The surface this nanobody covers on ADP-ribosylation/crystallin J1 combines a helical face bearing aromatic and aliphatic side chains, the edge of a strand, and several loops rich in charged residues.

Target (possibly one domain of the protein): MAGTAFGRLTSPPMTERRTESGTTTLWRPTGPEELALVEASGWTAWPPRLPEQPIFYPVLNEDYAVRIARDWNVPASGSGHVTRFEADTAFLARYPVRRAGGETILELWVPAEELTEFNRHIVGRIEVVREFHAPA

Starting binder: QVQLVESGGGLVQAGGSLRLSCAASGSIRNVLGMGWYRQAPGKQRELVATIIFFTTIYYADSVKGRFTISRDNAKNTVYLQMNSLKPEDTAVYYCRHMYIRRGSYDDYWGQGTQVTVSS

Folding the sequences together gives this model.
Amino acid sequence: MAGTAFGRLTSPPMTERRTESGTTTLWRPTGPEELALVEASGWTAWPPRLPEQPIFYPVLNEDYAVRIARDWNVPASGSGHVTRFEADTAFLARYPVRRAGGETILELWVPAEELTEFNRHIVGRIEVVREFHAPA
Amino acid sequence: QVQLVESGGGLVQAGGSLRLSCAASGSIRNVLGMGWYRQAPGKQRELVATIIFFTTIYYADSVKGRFTISRDNAKNTVYLQMNSLKPEDTAVYYCRHMYIRRGSYDDYWGQGTQVTVSS
């Protein structure tokens, strides 16, 4: 499963007309503060990066996001959430798939200054698909 | 503020060895992973080796059997032992530490150390 989930399929020639747009599924593990800002956006946008965070990291594997949310966000913040969203595949071609580990530890590196435009290419809503909480 | 300081780069002949070190200048909590990336001129930065999720180690296919990643958690330091070096290993090598801060996924990068392997 290594490789690009959304290859560079800007096939050259013939798409001046209305074309079928494809979307690519992305995930992001998040803590309660970032999640609250996503909710405040109406579930349509990721917030600007914190100072000195030059890159926004959506990931390409749900299990990658689950491990972060469960095992790191919960101890750090009391809860962790896995979000899922769709983004235009053609737009994402500008971001090569990056490995952060094995074949299913894949992410995109979206520069902080490009995040406003990235948000405009999210299709539909950002959804919570997993939740984890510290034991009572 | 945490800074990552790489050392150990340099010029070496093919077949030689180098050991890279990357030390954090401060305490980092909730460390998710530590690793090495490299970037040759005109190419994208690529993963070389990583220790992620505490103990899981991965290597790029091009370096398996030649490079070994290790860490010293007490010193927040990651190492890359590079043996049997090839001209194709020539690149700037960057250290990455990934961690979670409340509400945010974050990392630090080193400034890079040049490795040049002459034929």
């Amino acid at each position: 499963m290594a490789g690009t989930a959304f290859g560079r399929l800007t096939s050259p020639p013939m798409t001046e007309r209305r074309t079928e747009s494809g979307t690519t599924t992305l995930w992001r593990p998040t803590g309660p503060e970032e999640l609250a800002l996503v909710e405040a956006s109406g579930w349509t946008a990721w917030p600007p990066r914190l100072p000195e965070q030059p890159i926004f990291y959506p990931v390409l594997n749900e299990d990658y996001a689950v491990r972060i949310a469960r095992d790191w966000n919960v101890p750090a913040s009391g809860s962790g959430h896995v979000t899922r969203f769709e983004a235009d595949t053609a737009f994402l071609a500008r971001y090569p798939v990056r490995r952060a580990g094995g074949e299913t530890i894949l992410e995109l590196w979206v520069p902080a200054e490009e995040l406003t435009e990235f948000n405009r290419h999210i299709v539909g809503r950002i959804e919570v698909v997993r939740e984890f909480h510290a034991p009572a | 503020q945490v800074q990552l300081v790489e050392s150990g780069g340099g010029l070496v002949q093919a077949g030689g060895s180098l050991r890279l070190s990357c030390a954090a200048s401060g305490s980092i909590r909730n460390v998710l992973g530590m690793g090495w990336y490299r970037q040759a001129p005109g190419k994208q930065r690529e993963l070389v080796a990583t220790i992620i999720f505490f103990t899981t180690i991965y290597y790029a296919d091009s370096v398996k059997g030649r490079f070994t990643i290790s860490r010293d958690n007490a010193k927040n330091t990651v190492y890359l032992q590079m043996n049997s070096l090839k001209p194709e290993d020539t690149a700037v090598y960057y250290c990455r530490h990934m961690y979670i801060r409340r509400g945010s996924y974050d990392d630090y990068w080193g400034q890079g150390t040049q490795v040049t392997v002459s034929s």

Nothing here is measured in a lab: every structure and every effect on binding is computed. Numbering runs sequentially along each chain and follows no antibody scheme.

At the start, the binder's three CDR loops meet the target helix carrying Tyr64, Ile68 and Trp72, and CDR3 also reaches target Tyr57 and Glu107. The framework lies against target Pro96 to Gly101 and Trp109. Each mutant is built from, and compared with, the incumbent, the best design so far.

If the starting binder acquires p.Thr55Ala in CDR2, which way does binding move?

Prediction: Upward, and this mutant becomes the incumbent. Neither threonine nor alanine touches the target consistently, so contacts do not explain the gain.

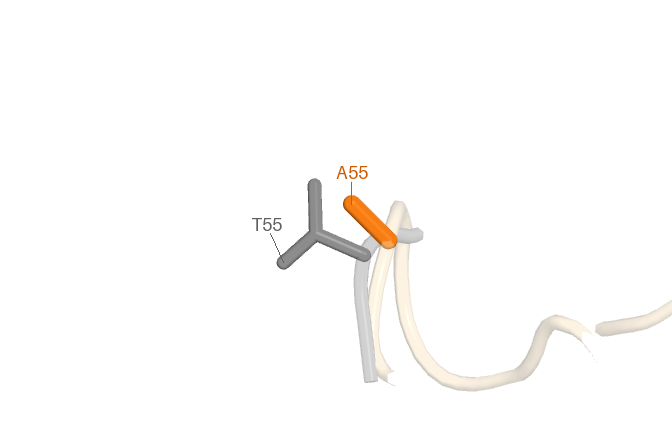
The site of p.Thr55Ala has no target residue near enough to draw; close-ups show old side chains in gray, new ones in orange and target residues in blue. Only one of the repeated predictions is pictured each time, with dashes for its possible hydrogen bonds; the text counts only contacts that most of the models share.

How does p.Arg101Tyr in CDR3 affect the bound state?

Prediction: It is essentially unaltered, and the incumbent stays. Arginine forms a salt bridge with target Glu52, whereas tyrosine rests against target Leu50. Either the new contact compensates or the bridge contributes little.

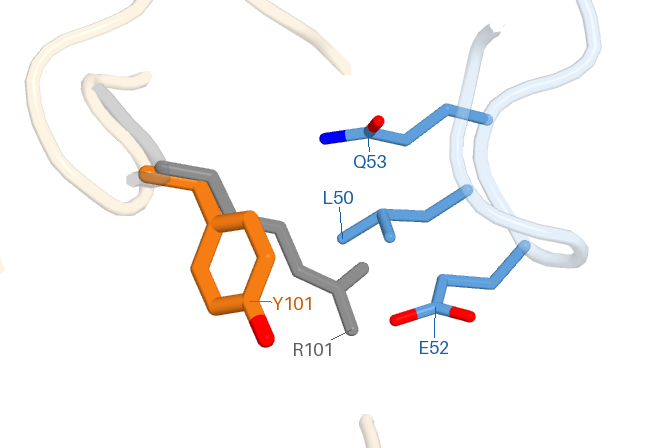
Mutation p.Arg101Tyr is shown with target Leu50, Glu52 and Gln53.

Is there any binding benefit from p.Thr50Tyr in CDR2 with p.Gly103His in CDR3?

Prediction: None; the pair is a severe liability. Thr50 only grazes target Ala100 and Gly101, while the backbone of Gly103 hydrogen-bonds to target Gly31 and Asn73. The mutant cannot be placed reliably. Either ring might crowd its site, but their effects cannot be separated.

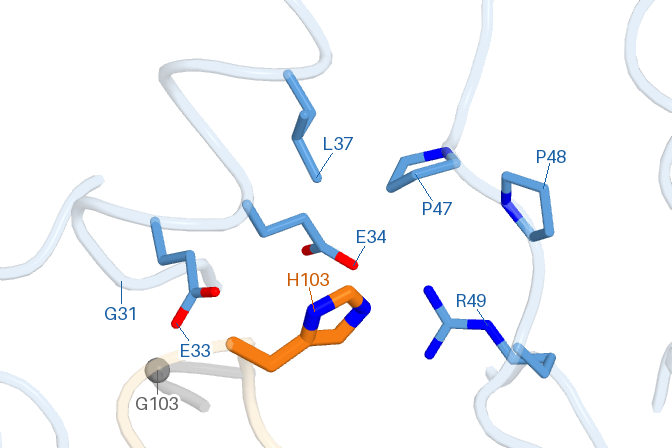
Mutation p.Gly103His is shown with target residues including Gly31, Glu33 and Glu34.

Suppose the incumbent gains p.Val31Met in CDR1: where does binding go?

Prediction: Downward, so valine stays. Both residues make the same backbone hydrogen bond to target Trp72, leaving the loss unexplained by contacts.

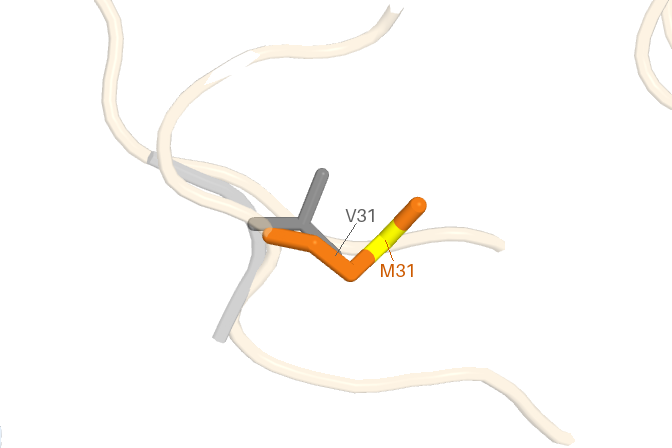
The site of p.Val31Met is shown, with no target residue in drawing range.

What does p.Ser104Lys in CDR3 do to the bound state?

Prediction: It is strongly destabilised. Serine lightly brushes target Arg28, Thr30, Glu34 and Asn73. Lysine lies against Glu34 but brings its positive charge near target Arg49, and binder Arg102 loses contact with target Leu50. Repulsion and added bulk are plausible causes.

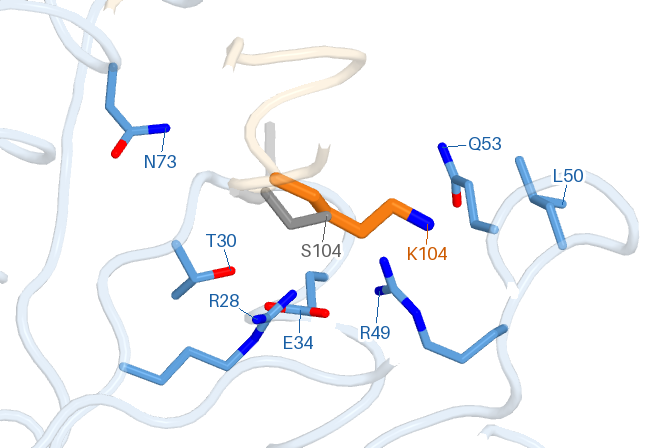
Mutation p.Ser104Lys is shown with target residues including Arg28, Glu34 and Arg49.

Does binding profit from p.Ile100Gly with p.Tyr105Phe, both in CDR3?

Prediction: No, they are a liability. Glycine gives up most of isoleucine's contact with target Trp72. Phenylalanine keeps tyrosine's packing on target Tyr57 and Ile68 and adds Pro29 and Val59, but has no hydroxyl to bond with target Tyr64 and Glu107. Either loss could be responsible.

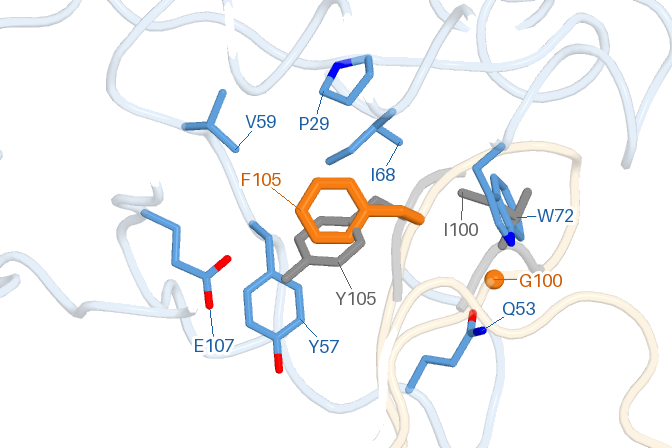
Mutations p.Ile100Gly and p.Tyr105Phe are shown with target residues including Tyr57, Ile68, Trp72 and Glu107.

In which direction would p.Gly103Leu alone, in CDR3, shift binding?

Prediction: Downward. Glycine's backbone bonds to target Gly31 and Asn73 give way to one with target Arg28, and leucine settles against target Glu33, Glu34 and Leu50. Binder Tyr105 also loses its bond to target Tyr64. The loop appears to rearrange around the side chain, at a cost the new contacts do not repay.

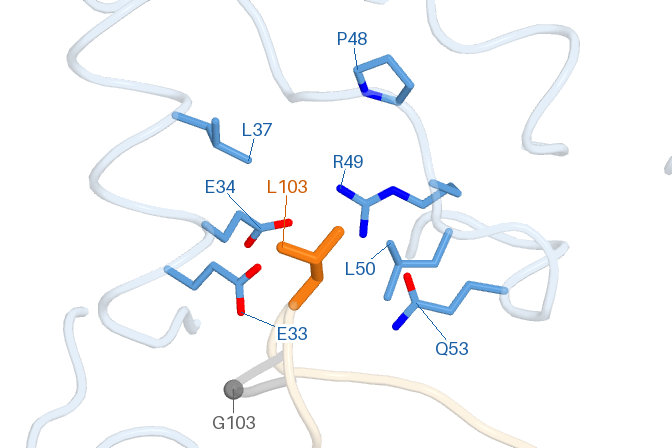
Mutation p.Gly103Leu is shown near target Glu33, Glu34 and Leu50, with the old binder laid onto the new pose.

How would you describe the bound state after p.Arg96Asn with p.Asp107Trp, both in CDR3?

Prediction: It is destabilised. Asparagine drops arginine's salt bridge to target Glu107 and finds no lasting partner. Tryptophan, like aspartate, contacts target Tyr57, and it adds target Ala100 and a hydrogen bond to Glu107. Binder Val31 and Tyr105 each lose a hydrogen bond, suggesting a wider disturbance that cannot be assigned to one mutation.

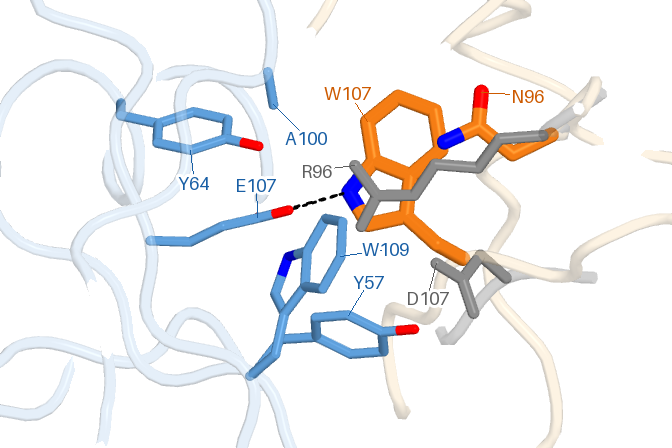
Mutations p.Arg96Asn and p.Asp107Trp are shown with target residues including Tyr57, Ala100 and Glu107.

Is anything gained from p.Phe53Val in CDR2?

Prediction: No, it is a major liability. Phenylalanine nestles among target Tyr64, Arg67, Trp72 and Ile105, and with valine no dependable complex emerges. Valine is hydrophobic too, but probably too short to span these residues.

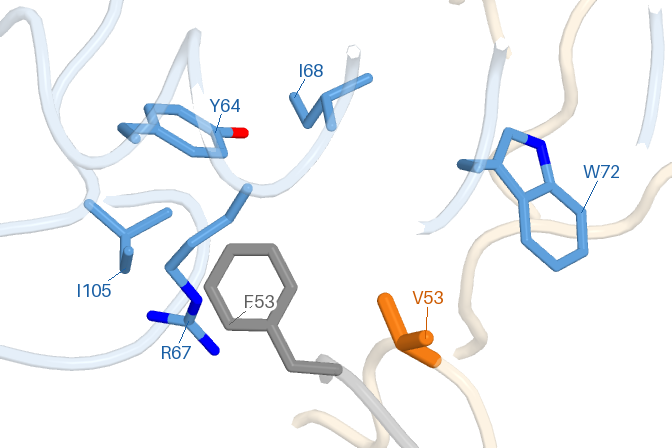
Mutation p.Phe53Val is shown with target Tyr64, Arg67, Ile68, Trp72 and Ile105.

If the incumbent takes on p.Phe54Trp in CDR2 and p.Arg96Met in CDR3, how does binding move?

Prediction: Sharply downward. Phe54 leans on target Trp72 and Arg96 pairs with target Glu107; the mutant's position is uncertain. The larger ring may not fit, and methionine cannot form a salt bridge, but neither effect is isolated.

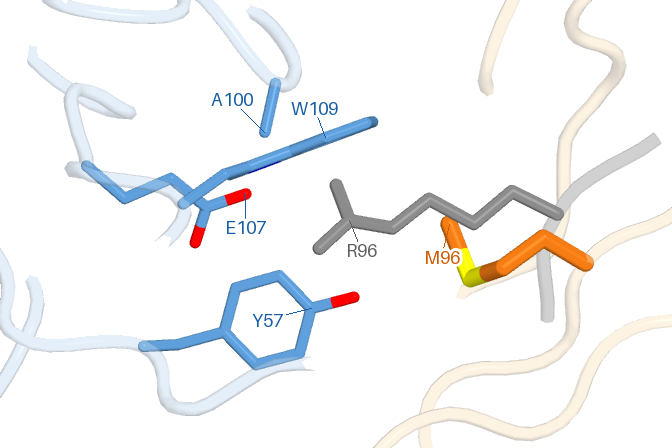
Mutation p.Arg96Met is shown with target Tyr57, Ala100, Glu107 and Trp109.

What is the impact on the bound state of p.Phe53Met with p.Tyr58Leu, both in CDR2?

Prediction: It is heavily destabilised, with no trustworthy arrangement to inspect. Two rings go at once: Phe53 from beside the target helix, and Tyr58 from target Gly101 and Gly102. Flat rings may cover these surfaces better than aliphatic chains, though either mutation could account for the drop.

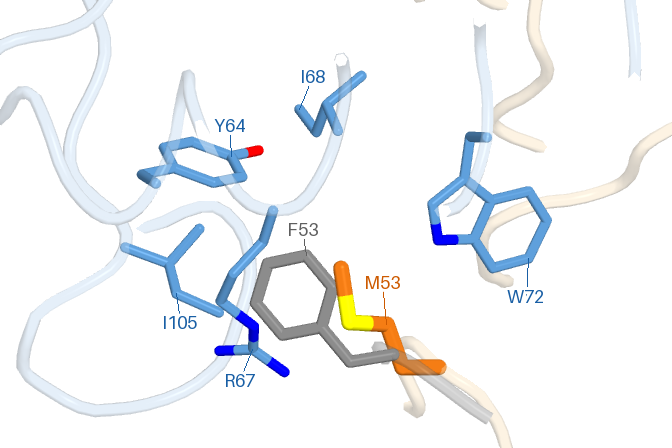
Mutation p.Phe53Met is shown with target Tyr64, Arg67, Ile68, Trp72 and Ile105.

Do p.Phe53Gln in CDR2 and p.Gly103Asn in CDR3 offer any binding benefit?

Prediction: None; they do great harm, and the binder cannot be positioned with confidence. Glutamine puts a polar group where a ring met target Tyr64 and Trp72, and asparagine adds bulk where glycine's backbone met target Gly31. Both positions have already proved sensitive alone, so both may contribute.

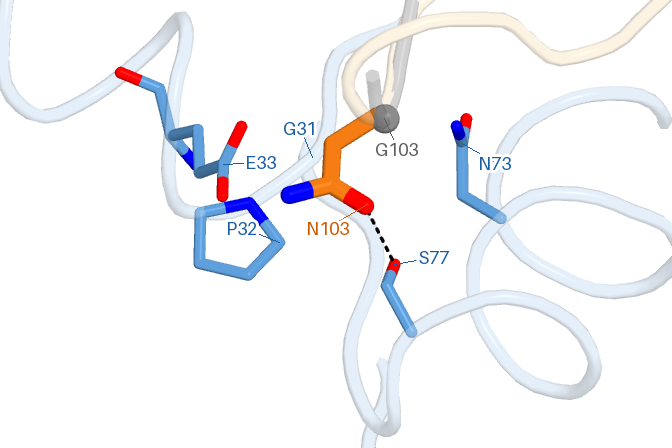
Mutation p.Gly103Asn is shown with target residues including Gly31, Asn73 and Ser77.

Where would p.Leu32Phe in CDR1 with p.Phe54Ala in CDR2 send binding?

Prediction: Upward, and both mutations join the incumbent. Phe32 keeps leucine's contacts with target Ile68 and Trp72, while Ala54 largely withdraws from Trp72. New hydrogen bonds link binder Thr50 to the backbone of target Ala100 and binder Arg96 to target Tyr57, and binder Ile100 reaches target Ile68. Relocating a ring may seat the binder better, but the credit belongs to the pair.

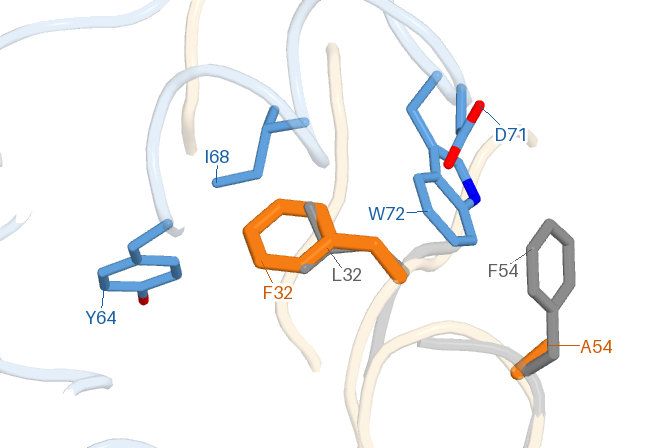
Mutations p.Leu32Phe and p.Phe54Ala are shown with target Tyr64, Ile68, Asp71 and Trp72.

How does the bound state respond to p.Arg101His in CDR3?

Prediction: It is about the same, and arginine stays. The salt bridge to target Glu52 disappears, and histidine merely skims target Gln53. Together with the tyrosine result, this suggests that the bridge is dispensable.

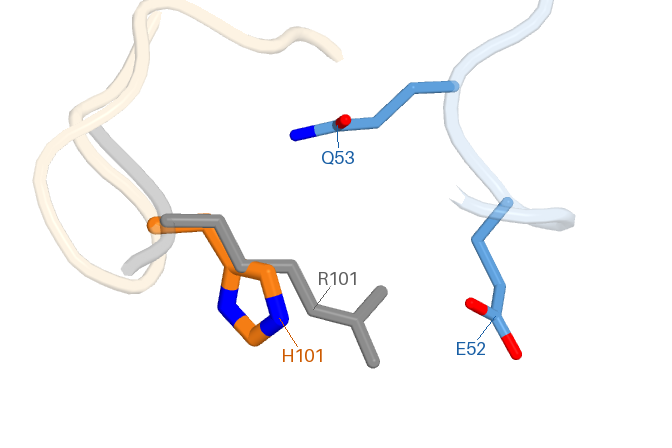
Mutation p.Arg101His is shown with target Glu52 and Gln53.

Does binding benefit from p.Phe32Tyr in CDR1 with p.Tyr58Phe in CDR2?

Prediction: No, it suffers. Position 32 still meets target Ile68 and Trp72, and position 58 still covers target Gly101 and Gly102. Binder Arg96 lets go of target Tyr57, while binder Arg102 gains a salt bridge to target Glu33. A hydroxyl may be unwelcome at 32 or missed at 58; contacts do not settle which.

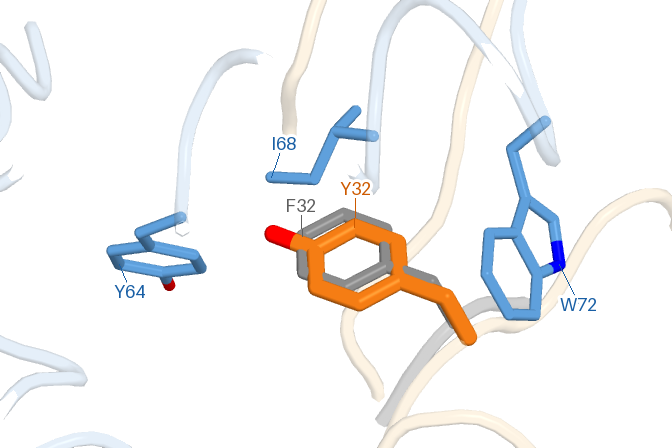
Mutation p.Phe32Tyr is shown with target Tyr64, Ile68 and Trp72.

With p.Phe53Glu in CDR2, which way does binding go?

Prediction: Steeply downward. Glutamate forms a salt bridge with target Arg67 and still touches Trp72, but it loses the ring's contacts with target Tyr64 and Ile105 and sits near negatively charged target Asp71. Binder Val31, Arg96 and Ile100 also lose contacts. As with valine, the missing ring is the likely problem, here perhaps compounded by repulsion.

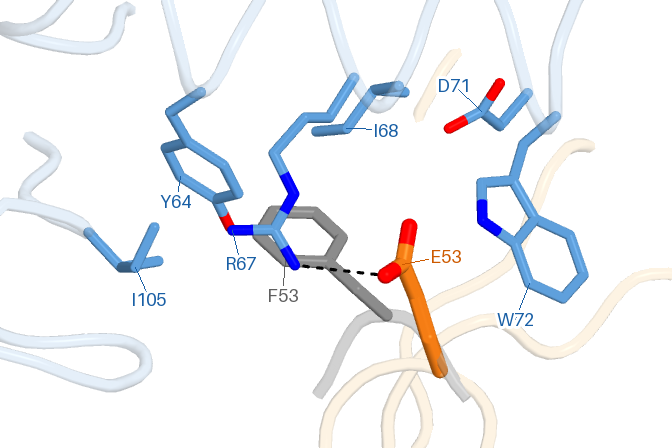
Mutation p.Phe53Glu is shown with target residues including Tyr64, Arg67, Asp71 and Trp72.

What becomes of the bound state with p.Asp107Ser in CDR3?

Prediction: It is stabilised, and serine is carried forward. Serine stays against target Tyr57 without aspartate's hydrogen bond. Binder Arg96 also loses its bond to Tyr57, and binder Trp109 forms one instead. Removing a negative charge from the neighbourhood of target Glu107 may help.

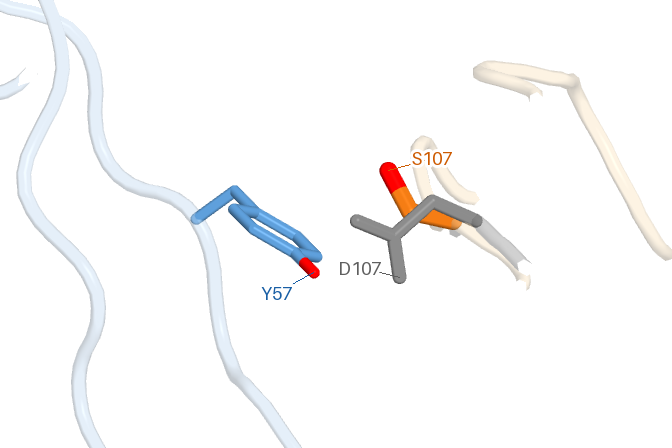
Mutation p.Asp107Ser is shown with target Tyr57.

Is there a binding gain from p.Arg96Lys with p.Tyr105Gly, both in CDR3?

Prediction: No, there is a large loss. Lysine preserves the salt bridge to target Glu107. Glycine abandons tyrosine's packing on target Tyr57 and Ile68 and its hydrogen bonds to target Arg28, Tyr64 and Glu107. That makes position 105 the likelier cause, although it is never changed alone.

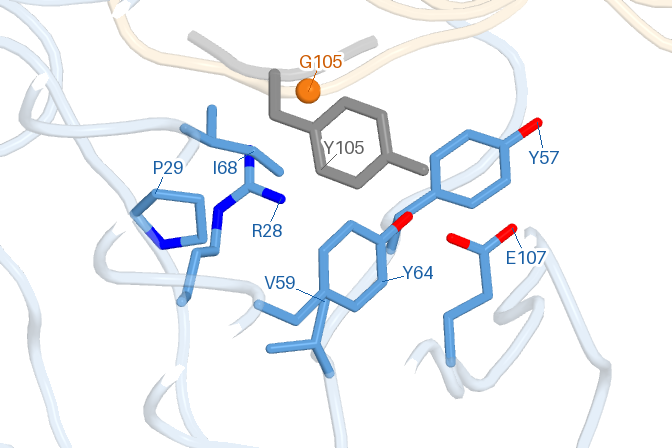
Mutation p.Tyr105Gly is shown with target residues including Arg28, Tyr57, Tyr64, Ile68 and Glu107.

The best design overall carries p.Leu32Phe, p.Phe54Ala, p.Thr55Ala and p.Asp107Ser. Its interface is modelled with confidence, and it is predicted to bind far better than the start.

Final binder: QVQLVESGGGLVQAGGSLRLSCAASGSIRNVFGMGWYRQAPGKQRELVATIIFAATIYYADSVKGRFTISRDNAKNTVYLQMNSLKPEDTAVYYCRHMYIRRGSYDSYWGQGTQVTVSS

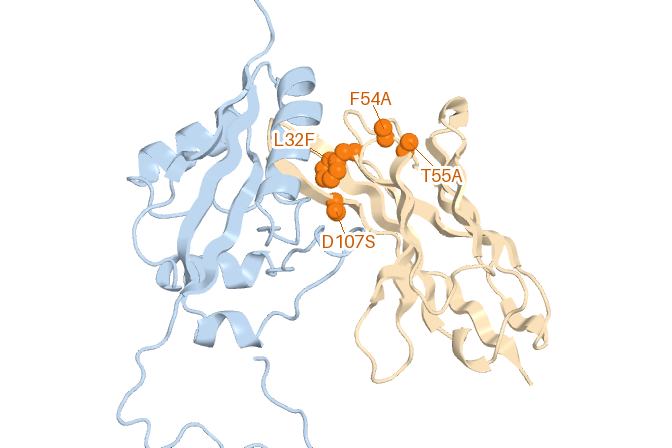
The final complex shows the target in pale blue, the binder in pale orange and side chains that differ from the start as orange spheres.

For this target, the predictions favor hydrophobic cover over Tyr64, Ile68 and Trp72. The clearest need is binder Phe53, supported by Phe32 and Ile100, with alanines accepted at 54 and 55. They also favor binder Tyr105 for both packing and hydrogen bonds, a positive charge at 96 facing target Glu107, and Tyr58 over the target's glycine pair, though these preferences rest on paired mutations. Binder Tyr37, Arg45, Leu47 and Trp109 supply framework contacts whose importance is untested.

In CDR3, the predictions favor glycine at 103 and small, neutral serines at 104 and 107, while 101 tolerates change. They argue against methionine at 31, a side chain at 103, lysine near target Arg49, and giving up the ring at 53, even in exchange for a salt bridge.